User: How does an antibody grip a surface that mixes greasy side chains with acidic and polar loops? The target is a bacterial Imm33 domain-containing immunity protein.

Target: MINNSDFGGFIVSNNILEGKPIRYTFRDQSSIPQLNGWNLLSIEDDEEYLSDAANFKILGADSIYEIAPVMLEIFEAPYGTDLCWLYEEGVHVGFYDLIEERETTIEEILSSAK

Starting Fv: VH: QVQLQESGPGLVKPSETLSLTCTVSGFTHDVYLDHWVRQAPGKGLEWLGVIDSDETTKYNTPFTSRLTISVDTSKNQFSLKLSSVTAADTAVYYCARLGLLYQGHWGQGTLVTVSS VL: EIVLTQSPDFQSVTPKEKVTITCRASQSVEQSLHWYQQKPDQSPKLLIKHISRLASGIPSRFSGSGSGTDFTLTINSLEAEDAATYYCQQDDDGRLTFGQGTKLEIK

Co-folded model of the target and the binder:
Amino acid sequence: MINNSDFGGFIVSNNILEGKPIRYTFRDQSSIPQLNGWNLLSIEDDEEYLSDAANFKILGADSIYEIAPVMLEIFEAPYGTDLCWLYEEGVHVGFYDLIEERETTIEEILSSAK
Amino acid sequence: QVQLQESGPGLVKPSETLSLTCTVSGFTHDVYLDHWVRQAPGKGLEWLGVIDSDETTKYNTPFTSRLTISVDTSKNQFSLKLSSVTAADTAVYYCARLGLLYQGHWGQGTLVTVSS
Amino acid sequence: EIVLTQSPDFQSVTPKEKVTITCRASQSVEQSLHWYQQKPDQSPKLLIKHISRLASGIPSRFSGSGSGTDFTLTINSLEAEDAATYYCQQDDDGRLTFGQGTKLEIK
């Protein structure tokens, strides 16, 4: 995978790579320099699954573009951003902001103060 | 599942080099940060330094002249050498690995006493 | 250099009470503020990461809050097993800094 240094690495659940839908995405500040802070999780990623780093991969922007291009649209959202993916008939249609507890837009996600 | 175990001499003479090894088992990812932290008896936690999976190091300022952290990936080990020790270096020494999702794994700690 | 100052240094508390521990950073650490618990003769255990996110297996009576330079760890209903020393820790600058610690004892 080509890792563009302007984007860094996204943490992605193996469940997503195996075809499960993305349910949660959030941005945590990281001291690991390869990581941009973004995490993509499936609803099947329970607490035990999350406790094992082997259940996750690091993907660059090119790979993210193939599976979740909207992540590049919201890339600059501040640390602490915490979102649930909303679907209609298996198609991603929007985000629910888990902090503000309401549906949100890409514009609002990018403009959030943290 | 993931286990870290410190090993090395528990007694070191003043002016000599303190040498410890941390052996990691059950960890299967290739991106992580490896830390050494110590705790003098009755005192708080003191960070010594870090080595990342690309072997880049960063040391706490008071230790930059005496401290070396290194890795041996073939043995799943990382190591600490602290030269010119004094009684002030007596502490419990912990190794820790920080993985993805800020998952931290700590060794049980090993007491190193600096005494004649 | 970032310095973390905790308050109080020591607190003796009764079970079921709410406990609040504060941590002040000498400069902003953004979201890179974490809390550890250390029981006697044990290694530190991560409680809370990135200000408010509970670590795996940590009971919901623990919570964290704050921003920038001022942070709080709260134990909403103290249990006897919570007697320990608590440390805040930051890594915003790629270097770890620990607060001096807060020791909680049970009355």

Reply: It has to cover the nonpolar groups while offering partners to the polar ones that lose contact with water. All structures and binding effects here are predictions, and none is a measurement. Numbering runs sequentially along each chain.

User: What does VL S52->R do in CDR-L2?

Reply: It gives a predicted gain and becomes the baseline. Serine has no stable contact, whereas arginine reaches target D82 and I99 and forms a salt bridge with D82. Its length and positive charge probably suit this acidic spot, although VH L100 loses contact with target A53.

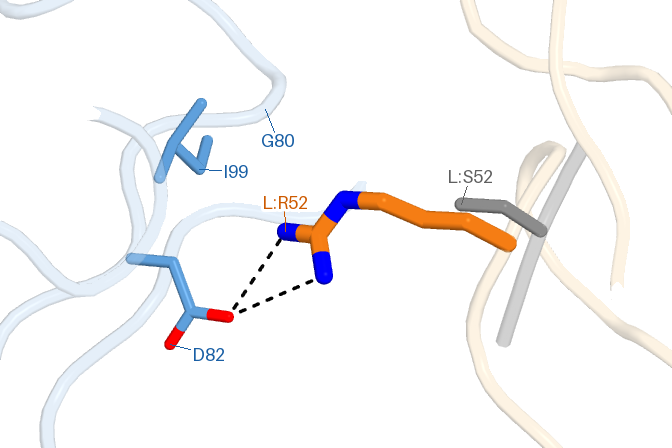
VL S52->R, with the old side chain gray, the new one orange, and target G80, D82 and I99 blue. These views use one predicted model apiece and draw its polar contacts as dashes; the text goes by what most predictions agree on, which may be fewer bonds.

User: And VH L101->S in CDR-H3?

Reply: This candidate is predicted to bind more weakly. Leucine nestles against target I11, N39 and F56, while serine offers only a hydrogen bond to N39, apparently a poor trade for nonpolar packing. VH H29 and Q103 also lose contacts with target A53.

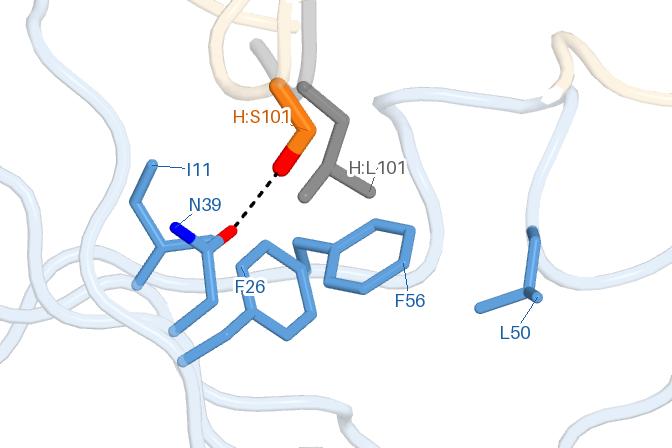
VH L101->S beside target I11, N39 and F56.

User: What about VH L98->D in the same loop?

Reply: Predicted binding is about the same, so leucine stays. It only grazes target S31, and aspartate makes no lasting contact, suggesting that this position contributes little directly.

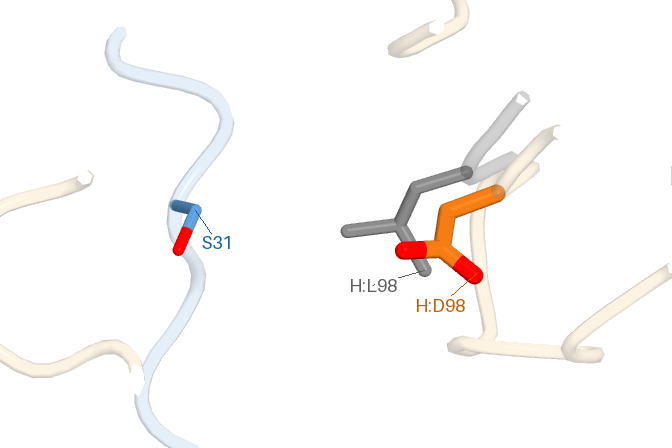
VH L98->D near target S31.

User: How does VH H29->L in CDR-H1 fare?

Reply: It brings a predicted loss. Histidine rests against target A53 and I58, but leucine keeps only I58. Hydrogen bonds from VH Q103 to target A53 and from VL G57 to target E47 also disappear. The flat, polar ring may fit better than a branched hydrocarbon.

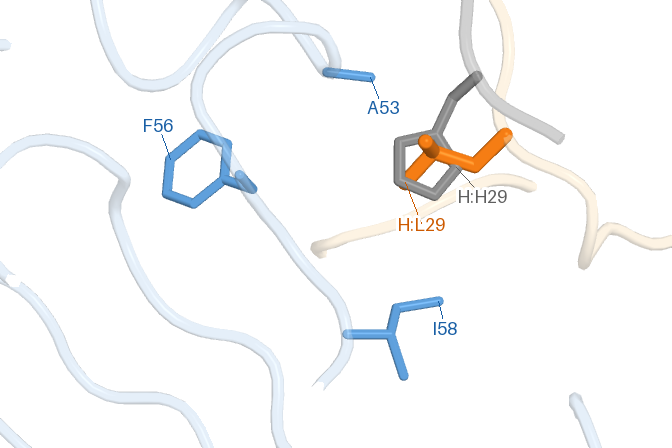
VH H29->L with target A53, F56 and I58.

User: What happens with VL S32->L in CDR-L1?

Reply: The prediction is level with the baseline, which keeps serine. A hydrogen bond to target Q29 gives way to packing against target Q29 and S30, while VL E30 replaces VL D92 as a hydrogen-bond partner of Q29. These exchanges may cancel out.

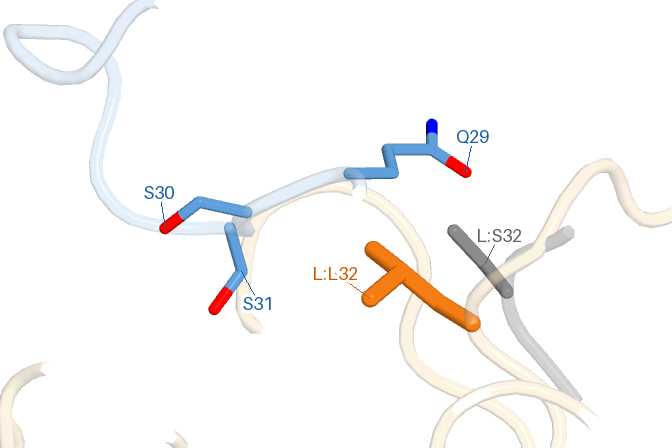
VL S32->L beside target Q29, S30 and S31.

User: And nearby VL V29->T?

Reply: There is no clear predicted change, and valine remains. Its faint contact with target Q29 vanishes with threonine. VL Q31 and D92 lose hydrogen bonds to target Q29, perhaps offset by a new one from the VL G94 backbone to target S31.

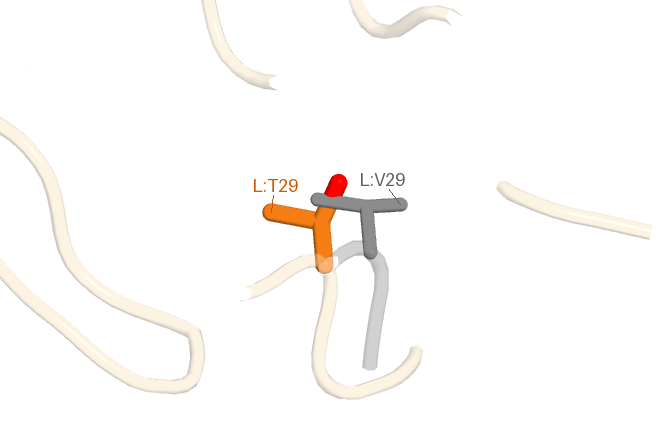
VL V29->T, with no target residue close enough to draw.

User: What does VL H50->K do in CDR-L2?

Reply: The result is a predicted loss. Lysine preserves the packing against target D28 and the hydrogen bond to the target Q29 backbone, but drops histidine's hydrogen bond to D28. VH L100 also comes away from target I11. A positive charge near an acid apparently cannot guarantee a good fit.

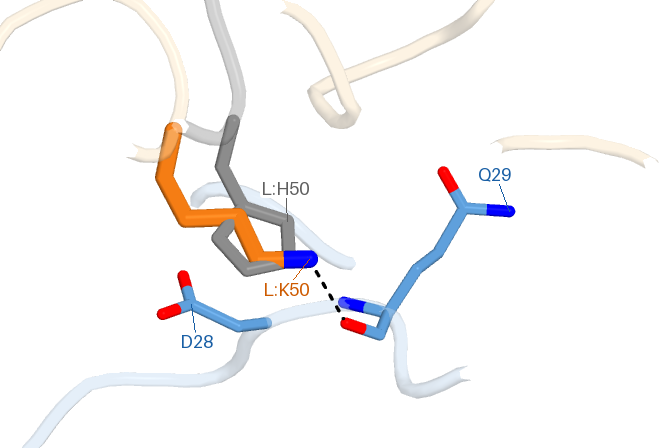
VL H50->K with target D28 and Q29.

User: How about VH Q103->S in CDR-H3?

Reply: It is predicted to bind about as well, and the baseline stands. Glutamine hydrogen-bonds to the backbone of target L50 and A53 and leans on S51, while serine merely brushes S51 and A53. The contacts do not explain why this costs so little.

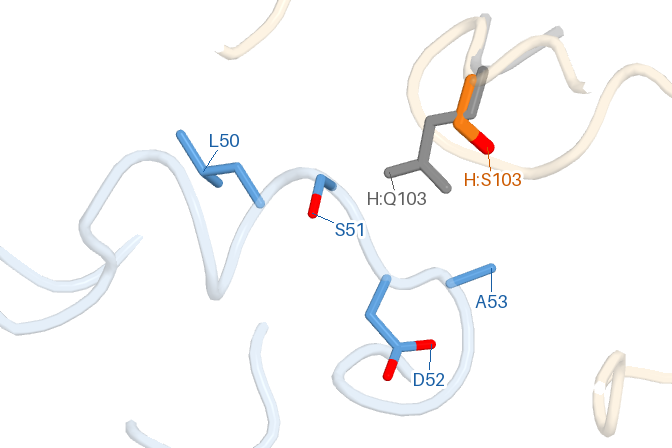
VH Q103->S near target L50, S51 and A53.

User: And VL R53->H in CDR-L2?

Reply: Weaker binding is predicted. Arginine lies against target F26 and forms salt bridges with target D28 and D82. Histidine, shorter and mostly neutral, scarcely reaches those acids, so the lost charge pairing and packing are likely causes.

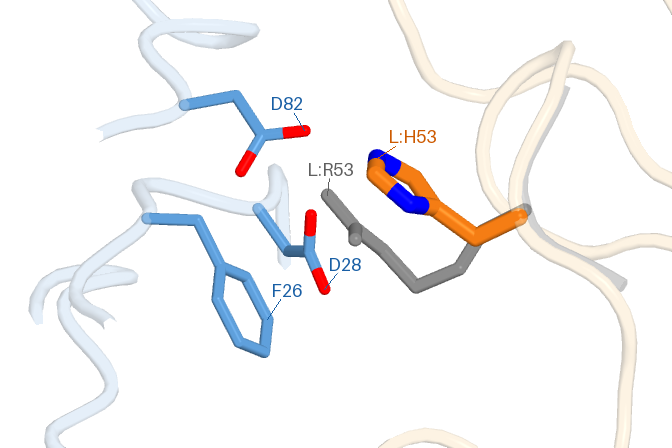
VL R53->H beside target F26, D28 and D82.

User: What comes of VL D93->G in CDR-L3?

Reply: This candidate is predicted to bind more tightly, and the edit joins VL R52 in the baseline. Aspartate has no stable partner, and glycine only skims target S31. Elsewhere, hydrogen bonds form from VL E30 to target Q29, VL Q31 to target D28, and VH H29 to the target F56 backbone, while VL D92 and VH Q103 each lose one. Removing an unpaired acid may let the surrounding loops settle better.

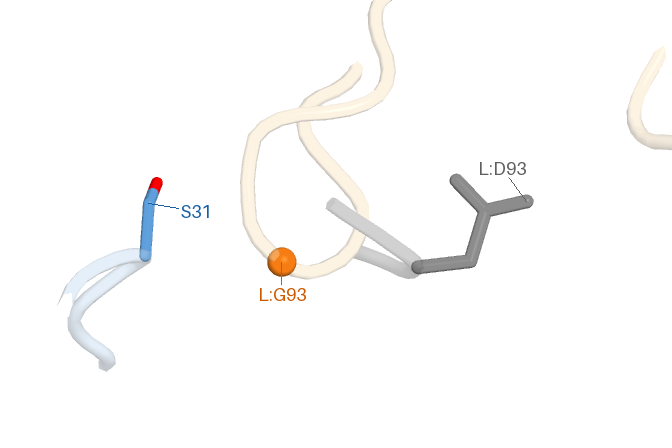
VL D93->G near target S31, with the old binder laid onto the new pose.

User: And VL D91->N in that loop?

Reply: That is a large predicted loss. Aspartate hydrogen-bonds to target S31, which asparagine hardly touches, and VL S32 loses its bond to target Q29. Since the two side chains are similar in size, the carboxylate's strength as a hydrogen-bond acceptor probably matters.

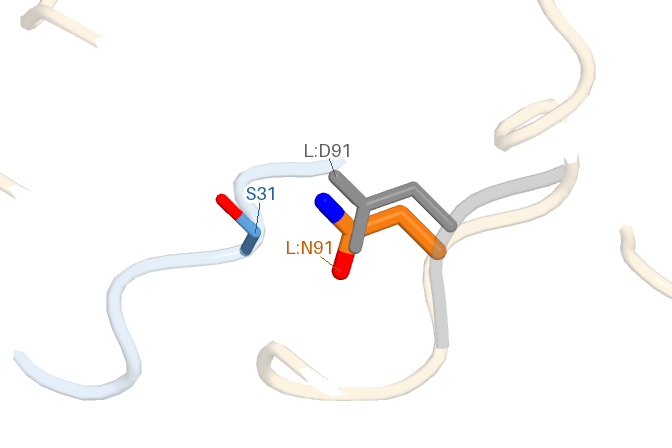
VL D91->N beside target S31.

User: What about VL Q31->N in CDR-L1?

Reply: A predicted gain carries this edit into the baseline. Asparagine retains hydrogen bonds to target D28 and the Q29 backbone, and packs against target Y79 instead of D28. Its neighbours VL E30 and S32 switch from hydrogen bonding to packing with target Q29. The shorter amide may fit more snugly, even with fewer hydrogen bonds around it.

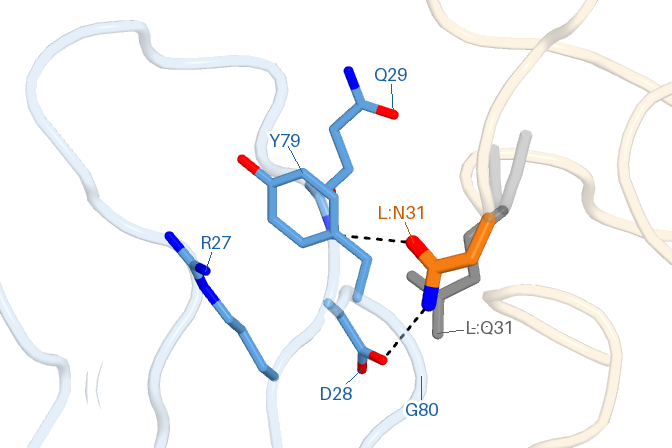
VL Q31->N with target D28, Q29 and Y79.

User: Does the same shortening matter for VH Q103->N?

Reply: Predicted binding hardly moves, so glutamine stays. Asparagine keeps the hydrogen bond to the target L50 backbone and the contact with S51, giving up packing against target A53 that seems dispensable.

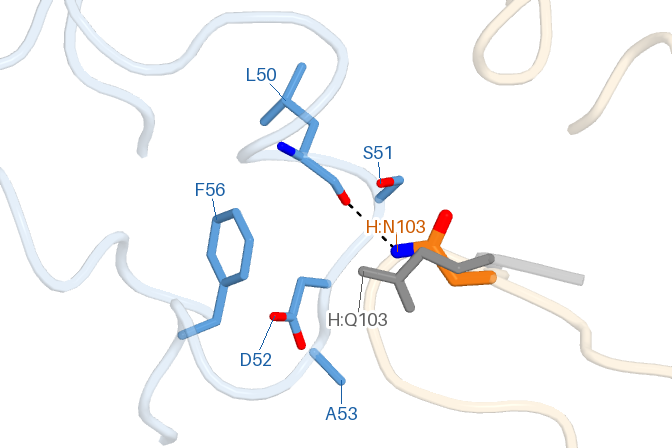
VH Q103->N near target L50, S51 and A53.

User: And VH Q103->R?

Reply: It is predicted to bind far more weakly. Arginine keeps only the contact with target S51, and VH F27 comes off target A53. Serine also lacks the bond to target L50 without penalty, so arginine's bulk or charge is the likelier problem.

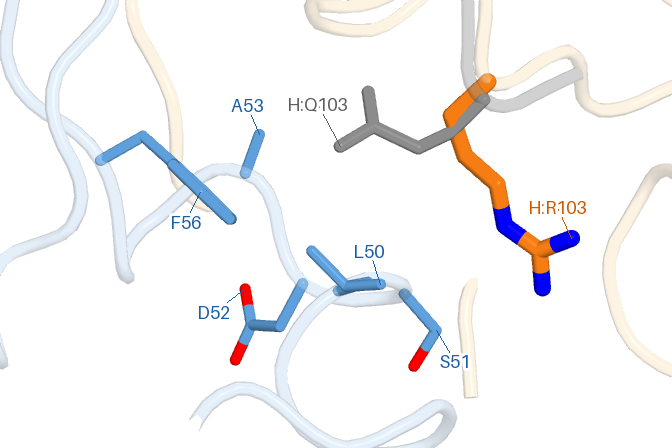
VH Q103->R beside target L50, S51 and A53.

User: What does VL G93->A do in CDR-L3?

Reply: The edit is neutral in the prediction and is not kept. Alanine lightly touches target P33 as well as S31, and VH Q103 regains its bond to the target A53 backbone. There seems to be room for a methyl group.

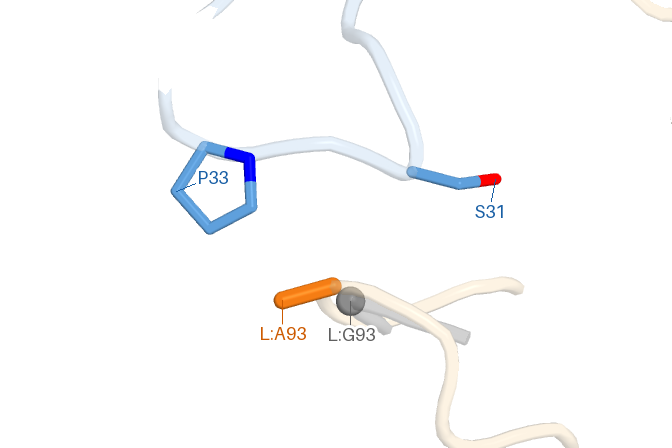
VL G93->A with target S31 and P33.

User: And VL G93->S?

Reply: Predicted binding is again similar, and glycine remains. Serine has the same glancing contact with target S31. With glycine, alanine and serine comparable, the earlier gain probably reflects removing aspartate more than adding flexibility.

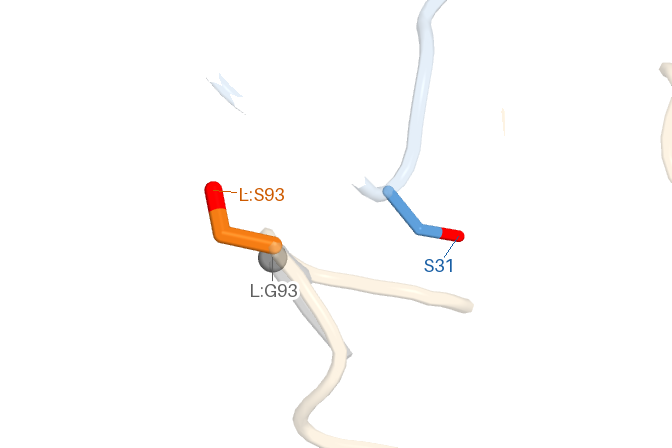
VL G93->S near target S31.

User: How does VL S56->E in CDR-L2 fare?

Reply: It ties with the baseline in predicted binding and is left out. Serine just reaches target E47, whereas glutamate lies against target E47 and S51. Repulsion between the acids may cancel the added packing.

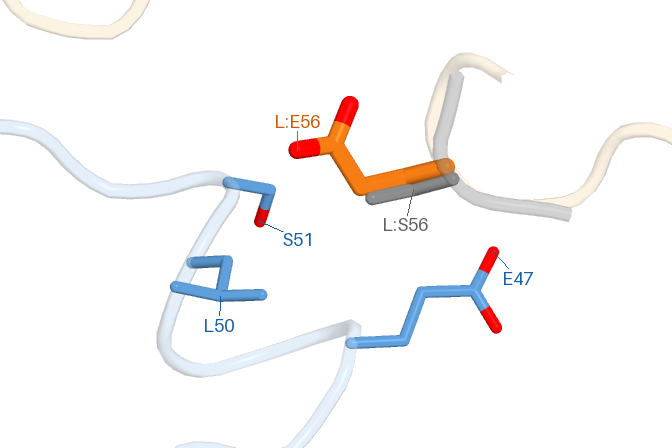
VL S56->E beside target E47, L50 and S51.

User: What about VL H50->N in that loop?

Reply: Little change is predicted, so histidine stays. Like lysine, asparagine keeps the target D28 packing and Q29 backbone bond but loses the hydrogen bond to D28. That bond alone therefore seems unable to explain lysine's loss, which may come from its length or charge.

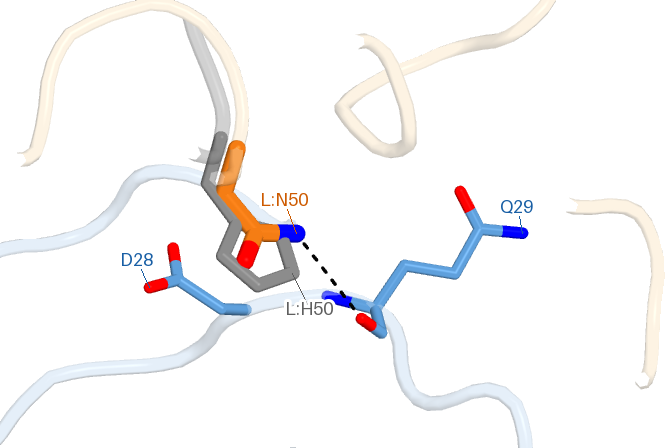
VL H50->N with target D28 and Q29.

User: Which design is best overall?

Reply: The baseline carrying VL S52->R, D93->G and Q31->N, which is predicted to bind far more tightly than the start.

Final Fv: VH: QVQLQESGPGLVKPSETLSLTCTVSGFTHDVYLDHWVRQAPGKGLEWLGVIDSDETTKYNTPFTSRLTISVDTSKNQFSLKLSSVTAADTAVYYCARLGLLYQGHWGQGTLVTVSS VL: EIVLTQSPDFQSVTPKEKVTITCRASQSVENSLHWYQQKPDQSPKLLIKHIRRLASGIPSRFSGSGSGTDFTLTINSLEAEDAATYYCQQDDGGRLTFGQGTKLEIK

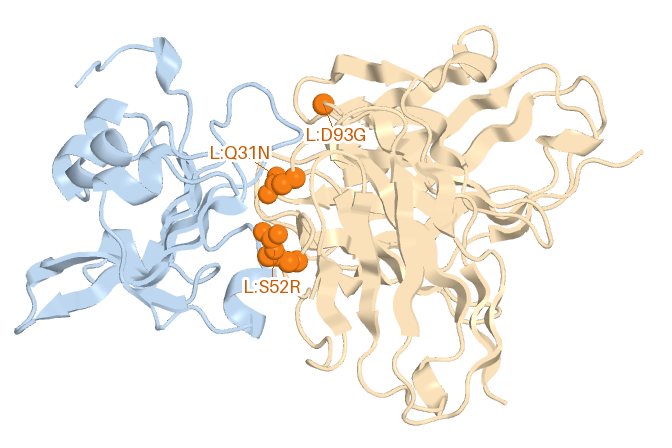
The whole final complex, with the target pale blue, the binder pale orange, and side chains that differ from the start as orange spheres.

User: So what does this target want from a binder?

Reply: The predictions favor nonpolar cover for target I11, F56 and I58, supplied by VH L100 and L101, with the ring of VH H29 beside target A53. Around the target acids D28 and D82, they favor arginine at VL 52 and 53. VL R53 bridges both acids, while VL R52 keeps only its packing against target I99 in the final model.

Along the target's polar loop, they favor a short amide at VL 31, histidine or asparagine at VL 50, aspartate at VL 91 for target S31, and a small, uncharged residue at VL 93. VH 103 accepts glutamine, asparagine or serine.

The largest predicted losses warn against asparagine at VL 91 and arginine at VH 103. Serine at VH 101, leucine at VH 29, lysine at VL 50 and histidine at VL 53 are also disfavored.